Engineer: The target is the putative N-acetyltransferase YjcF from Bacillota: MLEENNFITVKHYNSLCEEAKYIRTEVFMKEQGFKNEFDGWDNKVSHVVLFMDGKAAGTGRLLPGEKKSIFVIGRVAVLKKYRKLHLGSAIINELEKLAKTSGGLSIELSAQCTAQGFYENLGYVASGEPYLDEFCEHIHMEKQL

The starting antibody Fv, numbered sequentially along each chain, is: VH: QVQLQESGPGLVKPSETLSLTCTVSGFLSPLDKLHWVRQAPGKGLEWLGVIKVFSNPTYNTPFTSRLTISVDTSKNQFSLKLSSVTAADTAVYYCARRYGHKSMHWGQGTLVTVSS VL: EIVLTQSPDFQSVTPKEKVTITCRASQSVSRALHWYQQKPDQSPKLLIKHASTLESGIPSRFSGSGSGTDFTLTINSLEAEDAATYYCQQRYQYPFTFGQGTKLEIK

Co-folded model of the target and the binder:
């Protein structure tokens, strides 16, 4: 477990950066086997990258929702060697802050079902039934900010 | 309430391209999955493909060489183009939208007849 | 691709009777099997999602069961308005596929 004052830093990007591309390739494509990871949103939206001791460790992106008051979090990933260090929570917190400063009142996301508990612990509420996205079951989740 | 409406020519000549547009009454978001389904007269339902905003479509296997599905977010529309049509492509064409966990919402359908 | 085979193709039934329609998948679709009702000149209407969950607003006389490859739609005490064609659909993997349909008529 890391102390709160270690070298965790956050960078914000307005398009897909190499660090986010690397992390998502390692986690979603190589580890999990998704084939269609990158899309046209990547160069139109904000990304965050968390660094541990100067090394890129985790990322996530913030997309517009159905209304100006709704944002969508997606592509949240932490490299395997940096897991269990609460970096996933830190990524979500940073994206929620960004949504708030951009006028957001709520967040929606499509969570892998294996991650449902993680988002519930962060105040997200699942709704509806699981559904497949490629070969992986997902569930819709929401949070009021 | 979300509404979908198919539009396009009802008659297409053989060998030409069938082109349809589906207009969605709300904003298209990253969580939307946009589908095309068709039904030949007196026959069953056939799934054609799906697209997400700013993503590559997925097509049903028989249509991979002839079908193009695309999205125009500025008009809240998604489109179907089916090239080299024959009489076998005569059908009612439905667009459909699924948003996350919600039920799939269907348009009213539009009949396209392929005839000389 | 996953082939869904419905049985029967056609059935003429008396009101108040129980109707059973089956759908068999060529490979497991887990519980990602859905049932639709389609009346003439209408879009398909979802009845049952995820094999057994009744869609909101659908009468309780409709029920679904099954998992894997064998699924059943049951209509308890058939009503005249249930005359329609019924389709199963799998959403387990692309391409999504439908069964060939079962047409129910009322005597």
């Amino acid at each position: 477990m890391l102390e709160e004052n270690n070298f965790i830093t956050v960078k914000h990007y307005n398009s897909l950066c190499e660090e986010a591309k690397y992390i998502r390739t390692e986690v979603f494509m190589k580890e999990q086997g998704f084939k269609n990871e990158f899309d046209g949103w990547d160069n139109k939206v904000s990304h965050v990258v968390l660094f541990m001791d100067g090394k890129a460790a985790g990322t996530g992106r913030l997309l517009p929702g159905e209304k100006k008051s709704i944002f969508v979090i997606g592509r949240v990933a932490v490299l395997k060697k940096y897991r269990k260090l609460h970096l996933g929570s830190a990524i979500i917190n940073e994206l929620e802050k960004l949504a708030k400063t951009s006028g957001g009142l709520s967040i929606e996301l499509s969570a892998q079902c294996t991650a449902q508990g993680f988002y519930e612990n962060l105040g997200y509420v699942a709704s509806g039934e699981p559904y497949l996205d490629e070969f992986c079951e997902h569930i819709h989740m929401e949070k009021q900010l | 309430q979300v509404q979908l409406q198919e539009s396009g020519p009802g008659l297409v000549k053989p060998s030409e391209t069938l082109s349809l547009t589906c207009t969605v009454s709300g904003f298209l978001s990253p969580l939307d999955k946009l589908h095309w389904v068709r039904q030949a007269p007196g026959k069953g339902l056939e799934w054609l493909g799906v697209i997400k905003v700013f993503s590559n479509p997925t097509y049903n296997t028989p249509f991979t060489s002839r079908l193009t599905i695309s999205v125009d977010t500025s008009k809240n529309q998604f489109s179907l183009k089916l090239s080299s049509v024959t009489a076998a492509d005569t059908a009612v064409y439905y667009c459909a939208r699924r948003y996350g966990h919600k039920s799939m919402h269907w348009g009213q359908g539009t009949l396209v007849t392929v005839s000389s | 691709e996953i082939v869904l085979t419905q049985s029967p193709d056609f059935q003429s039934v008396t009101p108040k009777e129980k109707v059973t329609i089956t759908c068999r998948a060529s490979q497991s679709v887990s519980r990602a099997l859905h049932w639709y009702q389609q009346k003439p000149d209408q879009s398909p209407k979802l009845l049952i999602k995820h094999a057994s969950t009744l869609e909101s607003g659908i009468p309780s006389r409709f029920s679904g069961s099954g998992s894997g490859t064998d699924f059943t739609l049951t209509i308890n005490s058939l009503e005249a308005e249930d005359a329609a064609t019924y389709y199963c659909q799998q959403r387990y993997q692309y391409p999504f596929t439908f069964g060939q349909g079962t047409k129910l008529e009322i005597k």

Analyst: Every structure and binding outcome here comes from computed models of the complex, and none is measured.

Engineer: On the heavy chain (HC), P30 rests against target W41 and L63, while F54 contacts target G40, W41 and K44 and shares a backbone hydrogen bond with G40. What happens to binding with HC P30G+F54W?

Analyst: Predicted binding decreases, so the starting design remains the parent sequence. The variant has no reliable placement on the target. Glycine may loosen the loop, or tryptophan may fit poorly, but their effects can't be separated.

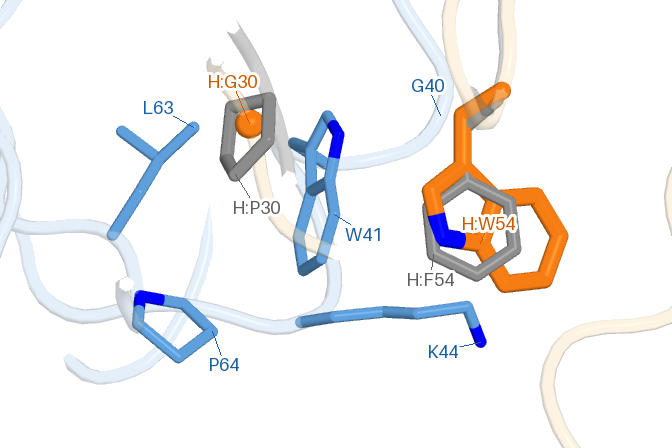
HC P30G+F54W beside target G40, W41, K44, L63 and P64, with old side chains gray, new ones orange and target residues blue. Only one of the repeated predictions is pictured each time, with dashes for its possible hydrogen bonds; the discussion ignores those that don't recur across predictions.

Engineer: HC K33 only grazes target Y131 and L132. If we swap in HC K33H, does the binder hold on any differently?

Analyst: Yes, it is predicted to hold on better, and K33H joins the parent sequence. The histidine has no consistent partner, and HC H101 loses contact with target G128, so the contacts don't explain the gain.

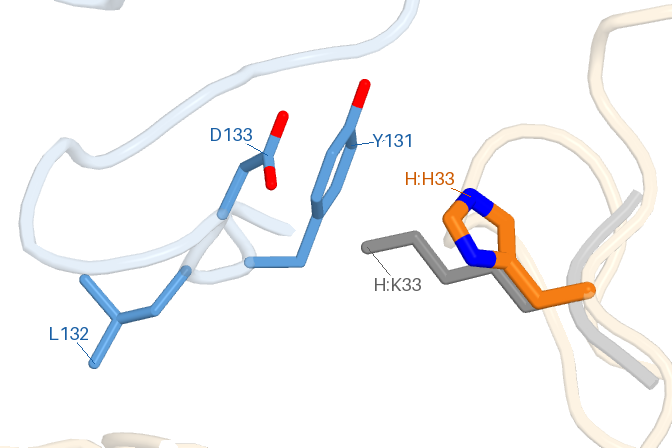
HC K33H near target Y131, L132 and D133.

Engineer: HC F54 lies against target G40, W41 and K44, and HC H101 now leans on target Y131. What's the binding outcome of HC F54W+H101F?

Analyst: A predicted reduction, so neither is kept. Both new rings preserve the old contacts, and light chain (LC) R91 even gains a salt bridge to target E129. Nothing in those contacts accounts for the loss.

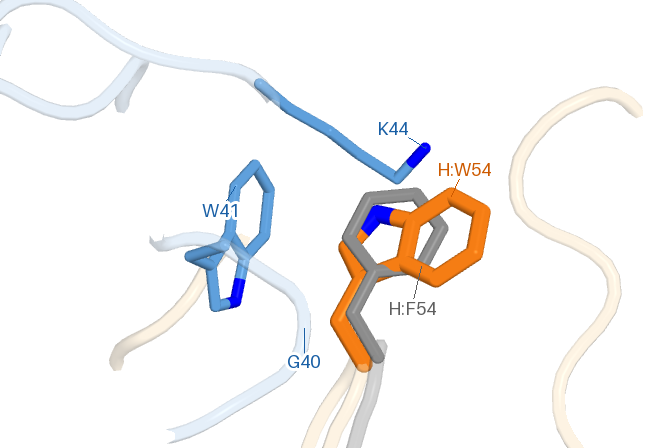
HC F54W with target G40, W41 and K44.

Engineer: HC L31 touches target V72 and E108, while LC H50 has no stable contact in this parent sequence. Would HC L31V + LC H50Y bind less well?

Analyst: Yes, far less well in the prediction, and the pair is dropped. The valine keeps target V72 but loses E108, and the tyrosine finds no steady partner. Valine may be too short to span that patch of strand, though the tyrosine could share the blame.

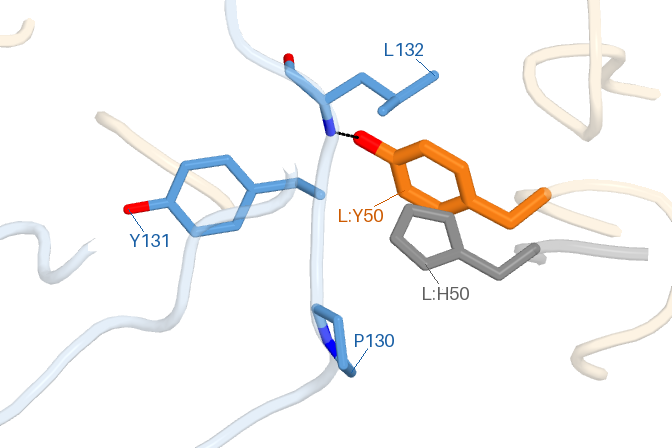
LC H50Y near target P130, Y131 and L132.

Engineer: HC F27 sits against target E66, and HC F54 against target G40, W41 and K44. Is HC F27Y+F54I an improvement or a regression?

Analyst: A large predicted regression, leaving the parent sequence as it is. No dependable binding arrangement emerges. Branched isoleucine may be a poor replacement for a flat ring beside target W41, but this pair doesn't isolate that effect.

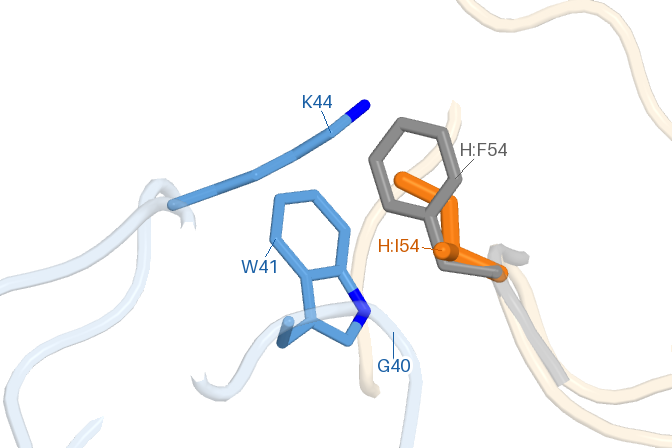
HC F54I with target G40, W41 and K44.

Engineer: HC S55 brushes target D39, and HC H101 rests on target Y131. What happens to binding if we introduce HC S55E+H101S?

Analyst: Predicted binding increases, and both substitutions carry forward. HC S101 hydrogen-bonds to the backbone of target E129 and H140, pairs its own backbone with that of E129, and contacts E129 and Y131. HC H33 and R98 also settle against target Y131. The small serine plausibly lets CDR-H3 approach the target's backbone. HC E55 touches target D39 despite their like charges, so serine looks the likelier contributor, though that is unproven.

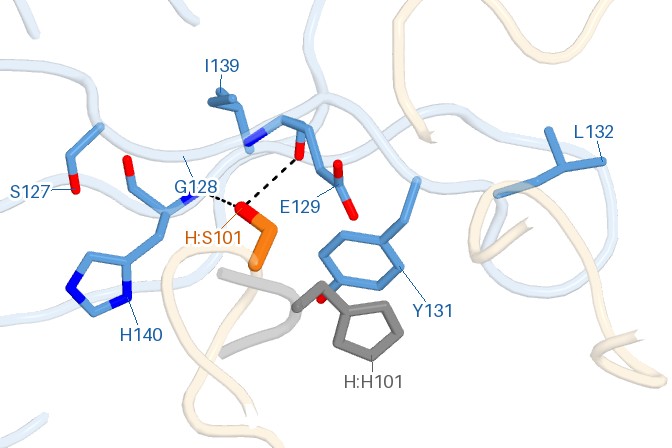
HC H101S among target S127, G128, E129, Y131, L132, I139 and H140.

Engineer: In CDR-L3, LC R91 skims target E129 and Y131. LC Y92 contacts target L132 and E137, with a backbone hydrogen bond to L132 and a hydrogen bond to E137. Does LC R91T+Y92G hold on any differently?

Analyst: Yes, it is predicted to hold on far better and becomes the parent sequence. Both new residues merely brush target L132. Elsewhere, HC K52 gains a salt bridge to target D133, and HC H33 shifts from target Y131 to D133. Target E129 loses its salt bridge with HC R98 and its backbone pairing with HC S101, while HC E55 nears the like-charged target E134. Trimming these bulky side chains may let the heavy chain reseat around D133, outweighing the losses.

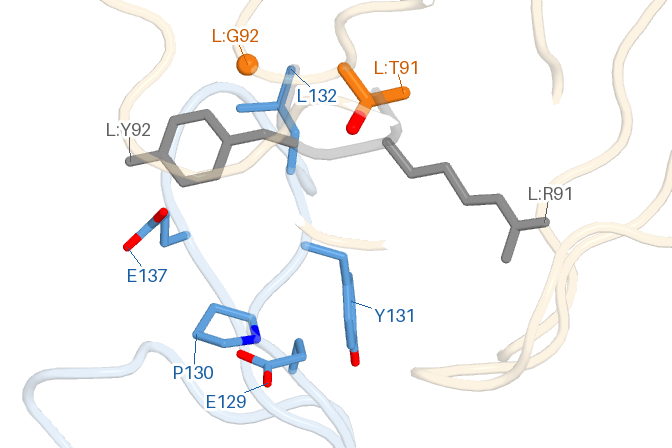
LC R91T+Y92G near target E129, P130, Y131, L132 and E137.

Engineer: Neither LC S30 nor LC E55 has a lasting contact with the target. What's the binding outcome of LC S30G+E55D?

Analyst: No meaningful shift is predicted, so the parent sequence stands. The replacements don't engage the target either, probably because both positions lie outside the working interface.

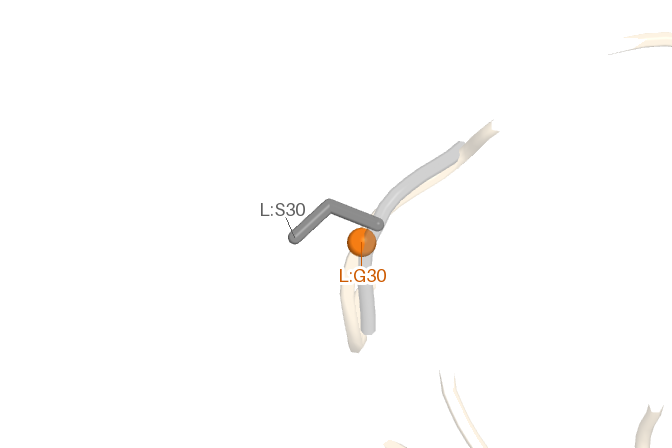
LC S30G, with no target residue close enough to be drawn.

Engineer: HC S29, in CDR-H1, nestles against G65 and E66 in a target loop. Would HC S29P bind less well than the parent sequence?

Analyst: Yes, predicted binding is far weaker, and serine stays. Proline keeps target E66 but loses G65. Its ring restricts the backbone and removes the amide hydrogen, so it may force a loop shape that suits this surface poorly.

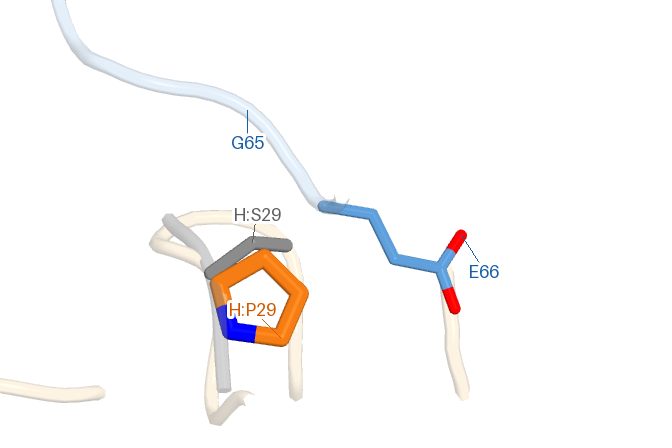
HC S29P with target G65 and E66.

Engineer: HC Y99 contacts target E66 and E108, hydrogen-bonding to the latter. HC S101 bonds to the backbone of target S127 and touches G128 and Y131. Is HC Y99N+S101Y an improvement or a regression?

Analyst: A predicted regression, so it is set aside. HC N99 has no steady partner, HC Y101 lies on target S127 and H140 without the hydrogen bond, and HC S29 loses target G65. Salt bridges appear from HC K52 to target E134 and from LC R31 to target E129, but apparently can't replace what CDR-H3 gives up.

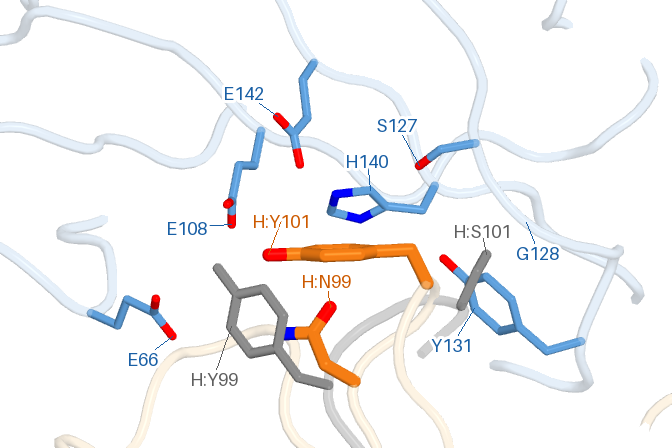
HC Y99N+S101Y among target E66, E108, S127, G128, Y131, H140 and E142.

Engineer: HC N56 just reaches target N36, and LC Y94 lies against target L132 and F135. What happens to binding with HC N56I + LC Y94F?

Analyst: Predicted binding stays put, and neither is adopted. Isoleucine makes fuller contact with target N36, while phenylalanine keeps target L132 and F135. Those last partners are hydrophobic, which suggests the ring matters more there than the hydroxyl.

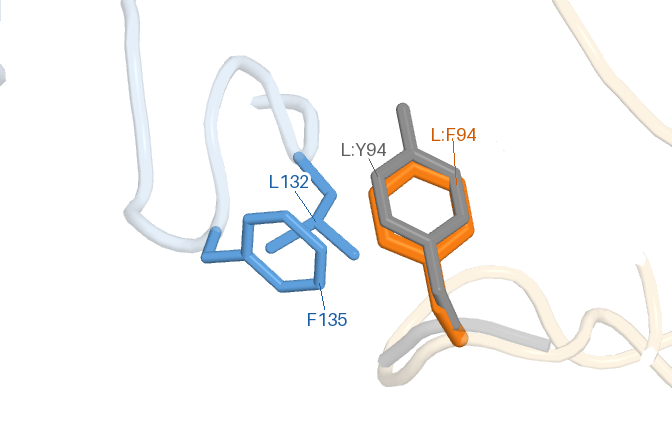
LC Y94F with target L132 and F135.

Engineer: HC F27 leans on target E66, and HC F54 covers target G40, W41 and K44. If we swap in HC F27N+F54Y, does the binder hold on any differently?

Analyst: Not really; the prediction is about the same, and the parent sequence stays. Asparagine trades packing for a hydrogen bond to the backbone of target E66. Tyrosine preserves the contacts of HC F54, including the backbone bond to target G40, probably because its ring has the same shape.

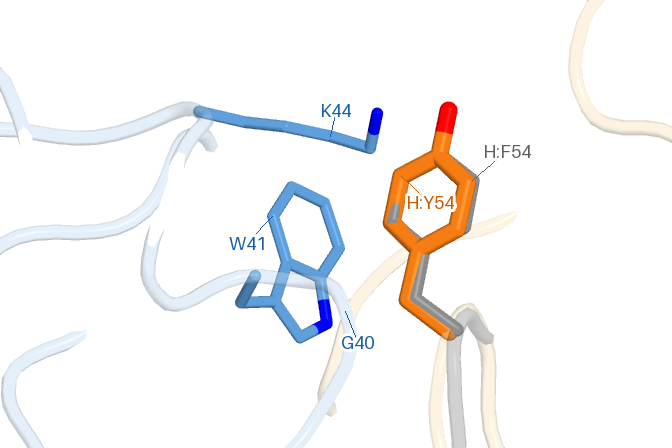
HC F54Y with target G40, W41 and K44.

Engineer: HC S29 touches target G65 and E66. HC E55 contacts target D39 and lies near E134, both acidic like itself. What's the binding outcome of HC S29G+E55G?

Analyst: No meaningful predicted shift, so neither carries forward. HC G29 only grazes target W41, HC G55 only grazes target D39, and HC F27 takes over contact with target G65. Relief of charge repulsion might offset lost packing, or both original side chains may contribute little.

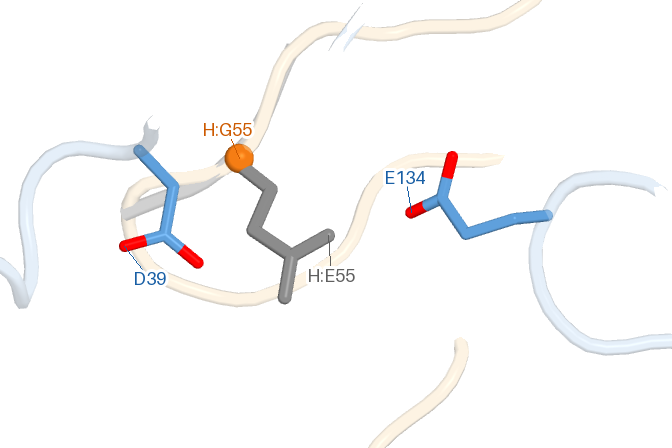
HC E55G near target D39 and E134.

Engineer: HC S101 bonds to the backbone of target S127 and rests on G128 and Y131, while LC T91 skims target L132. Would HC S101N + LC T91N bind less well?

Analyst: Yes, less well by prediction, so both are dropped. HC N101 keeps the backbone bond, adds a hydrogen bond to target S127 and touches H140, but leaves G128 and Y131. LC N91 still skims target L132, and LC R31 gains a salt bridge to target E129. Serine's snug fit may matter more than extra polar bonds, although the LC substitution could also contribute.

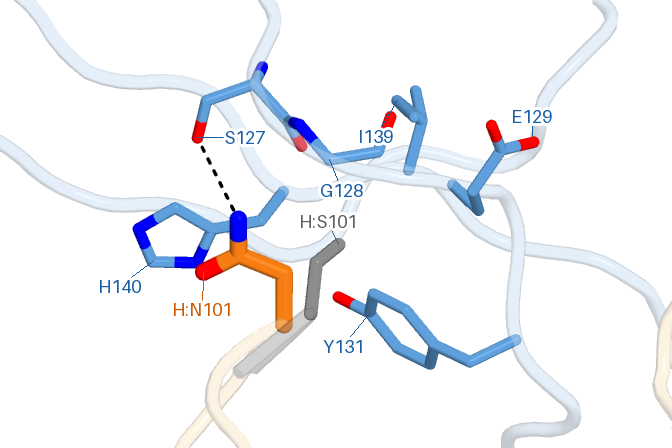
HC S101N among target S127, G128, E129, Y131, I139 and H140.

Engineer: The ring of HC F27 lies against target E66. In terms of binding, is HC F27I an improvement or a regression?

Analyst: Neither; it is predicted to perform on par, and phenylalanine stays. Isoleucine scarcely reaches target E66, suggesting that close packing from this position adds little.

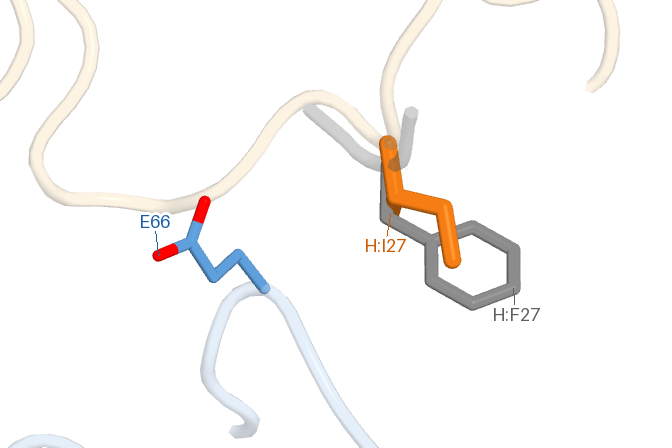
HC F27I beside target E66.

Engineer: HC L31 sits on target V72 and E108, and HC G100 lightly touches target Y131 and H140. What happens to binding with HC L31W+G100E?

Analyst: Predicted binding decreases sharply, and the parent sequence is unchanged. The bound arrangement is too uncertain to assign contacts. Both substitutions add bulk close to the target's strands, so either could cause crowding, and glutamate also brings negative charge to an acidic surface.

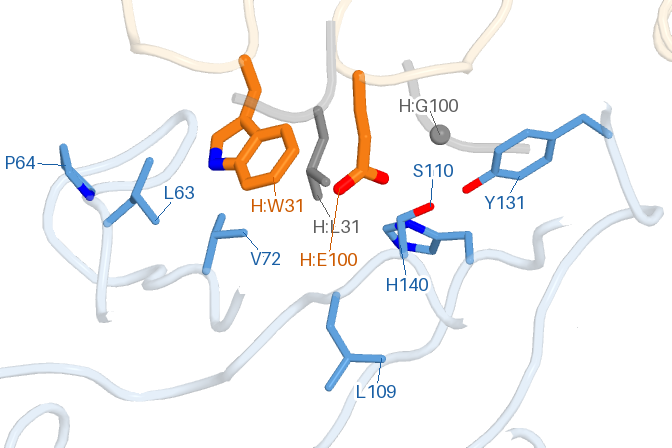
HC L31W+G100E among target L63, P64, V72, L109, S110, Y131 and H140.

Engineer: HC Y99 contacts target E66 and E108 and hydrogen-bonds to E108. LC Y94 rests on target L132 and F135. Does HC Y99F + LC Y94F hold on any differently?

Analyst: Yes, it is predicted to lose hold, so it isn't kept. HC F99 touches target E66, E108 and H140 but can't form the hydrogen bond. LC F94 loses target F135, and HC S29 loses target G65. Since LC Y94F is tolerated alongside HC N56I, the missing hydroxyl at HC 99 is the likelier cause.

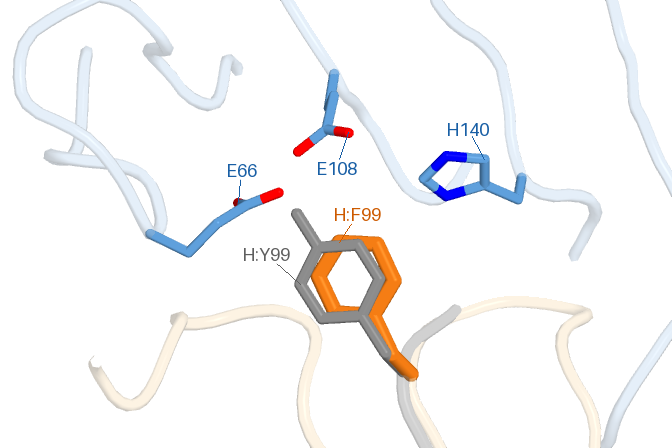
HC Y99F with target E66, E108 and H140.

Engineer: Which design comes out best overall?

Analyst: The one carrying HC K33H+S55E+H101S and LC R91T+Y92G, which is predicted to bind far better than the start: VH: QVQLQESGPGLVKPSETLSLTCTVSGFLSPLDHLHWVRQAPGKGLEWLGVIKVFENPTYNTPFTSRLTISVDTSKNQFSLKLSSVTAADTAVYYCARRYGSKSMHWGQGTLVTVSS VL: EIVLTQSPDFQSVTPKEKVTITCRASQSVSRALHWYQQKPDQSPKLLIKHASTLESGIPSRFSGSGSGTDFTLTINSLEAEDAATYYCQQTGQYPFTFGQGTKLEIK

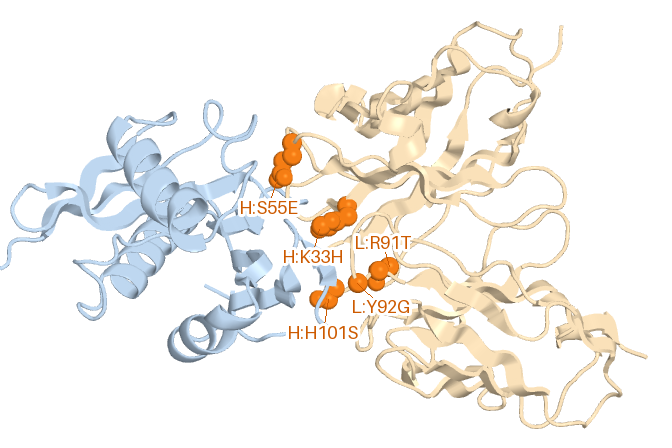
The whole final complex, with the target pale blue, the binder pale orange and side chains that differ from the start as orange spheres.

Engineer: What does this target want from a binder?

Analyst: The predictions favor basic or hydrogen-bonding partners for its acidic residues: HC K52 for target D133, HC R97 for target E66, and HC Y99, with its hydroxyl, for target E108. They also favor histidine over lysine at HC 33.

Nonpolar packing carries much of the rest. HC P30 meets target W41, L63 and V72, and HC L31 spans target V72 and E108. HC V53 and F54 lie against target W41, with backbone hydrogen bonds to W41 and G40 respectively. Phenylalanine or tyrosine appears to suit HC 54, and an aromatic ring at LC 94 covers target L132 and F135.

Small residues are favored near target S127 to L132: serine at HC 101, and threonine with glycine at LC 91 and 92. HC 27, 55 and 56 look more tolerant.

The predictions argue most clearly against proline at HC 29. On the less certain evidence of paired substitutions, they also disfavor glycine at HC 30, resizing HC L31, tryptophan or isoleucine at HC 54, replacing HC Y99, glutamate at HC 100, and larger side chains at HC 101.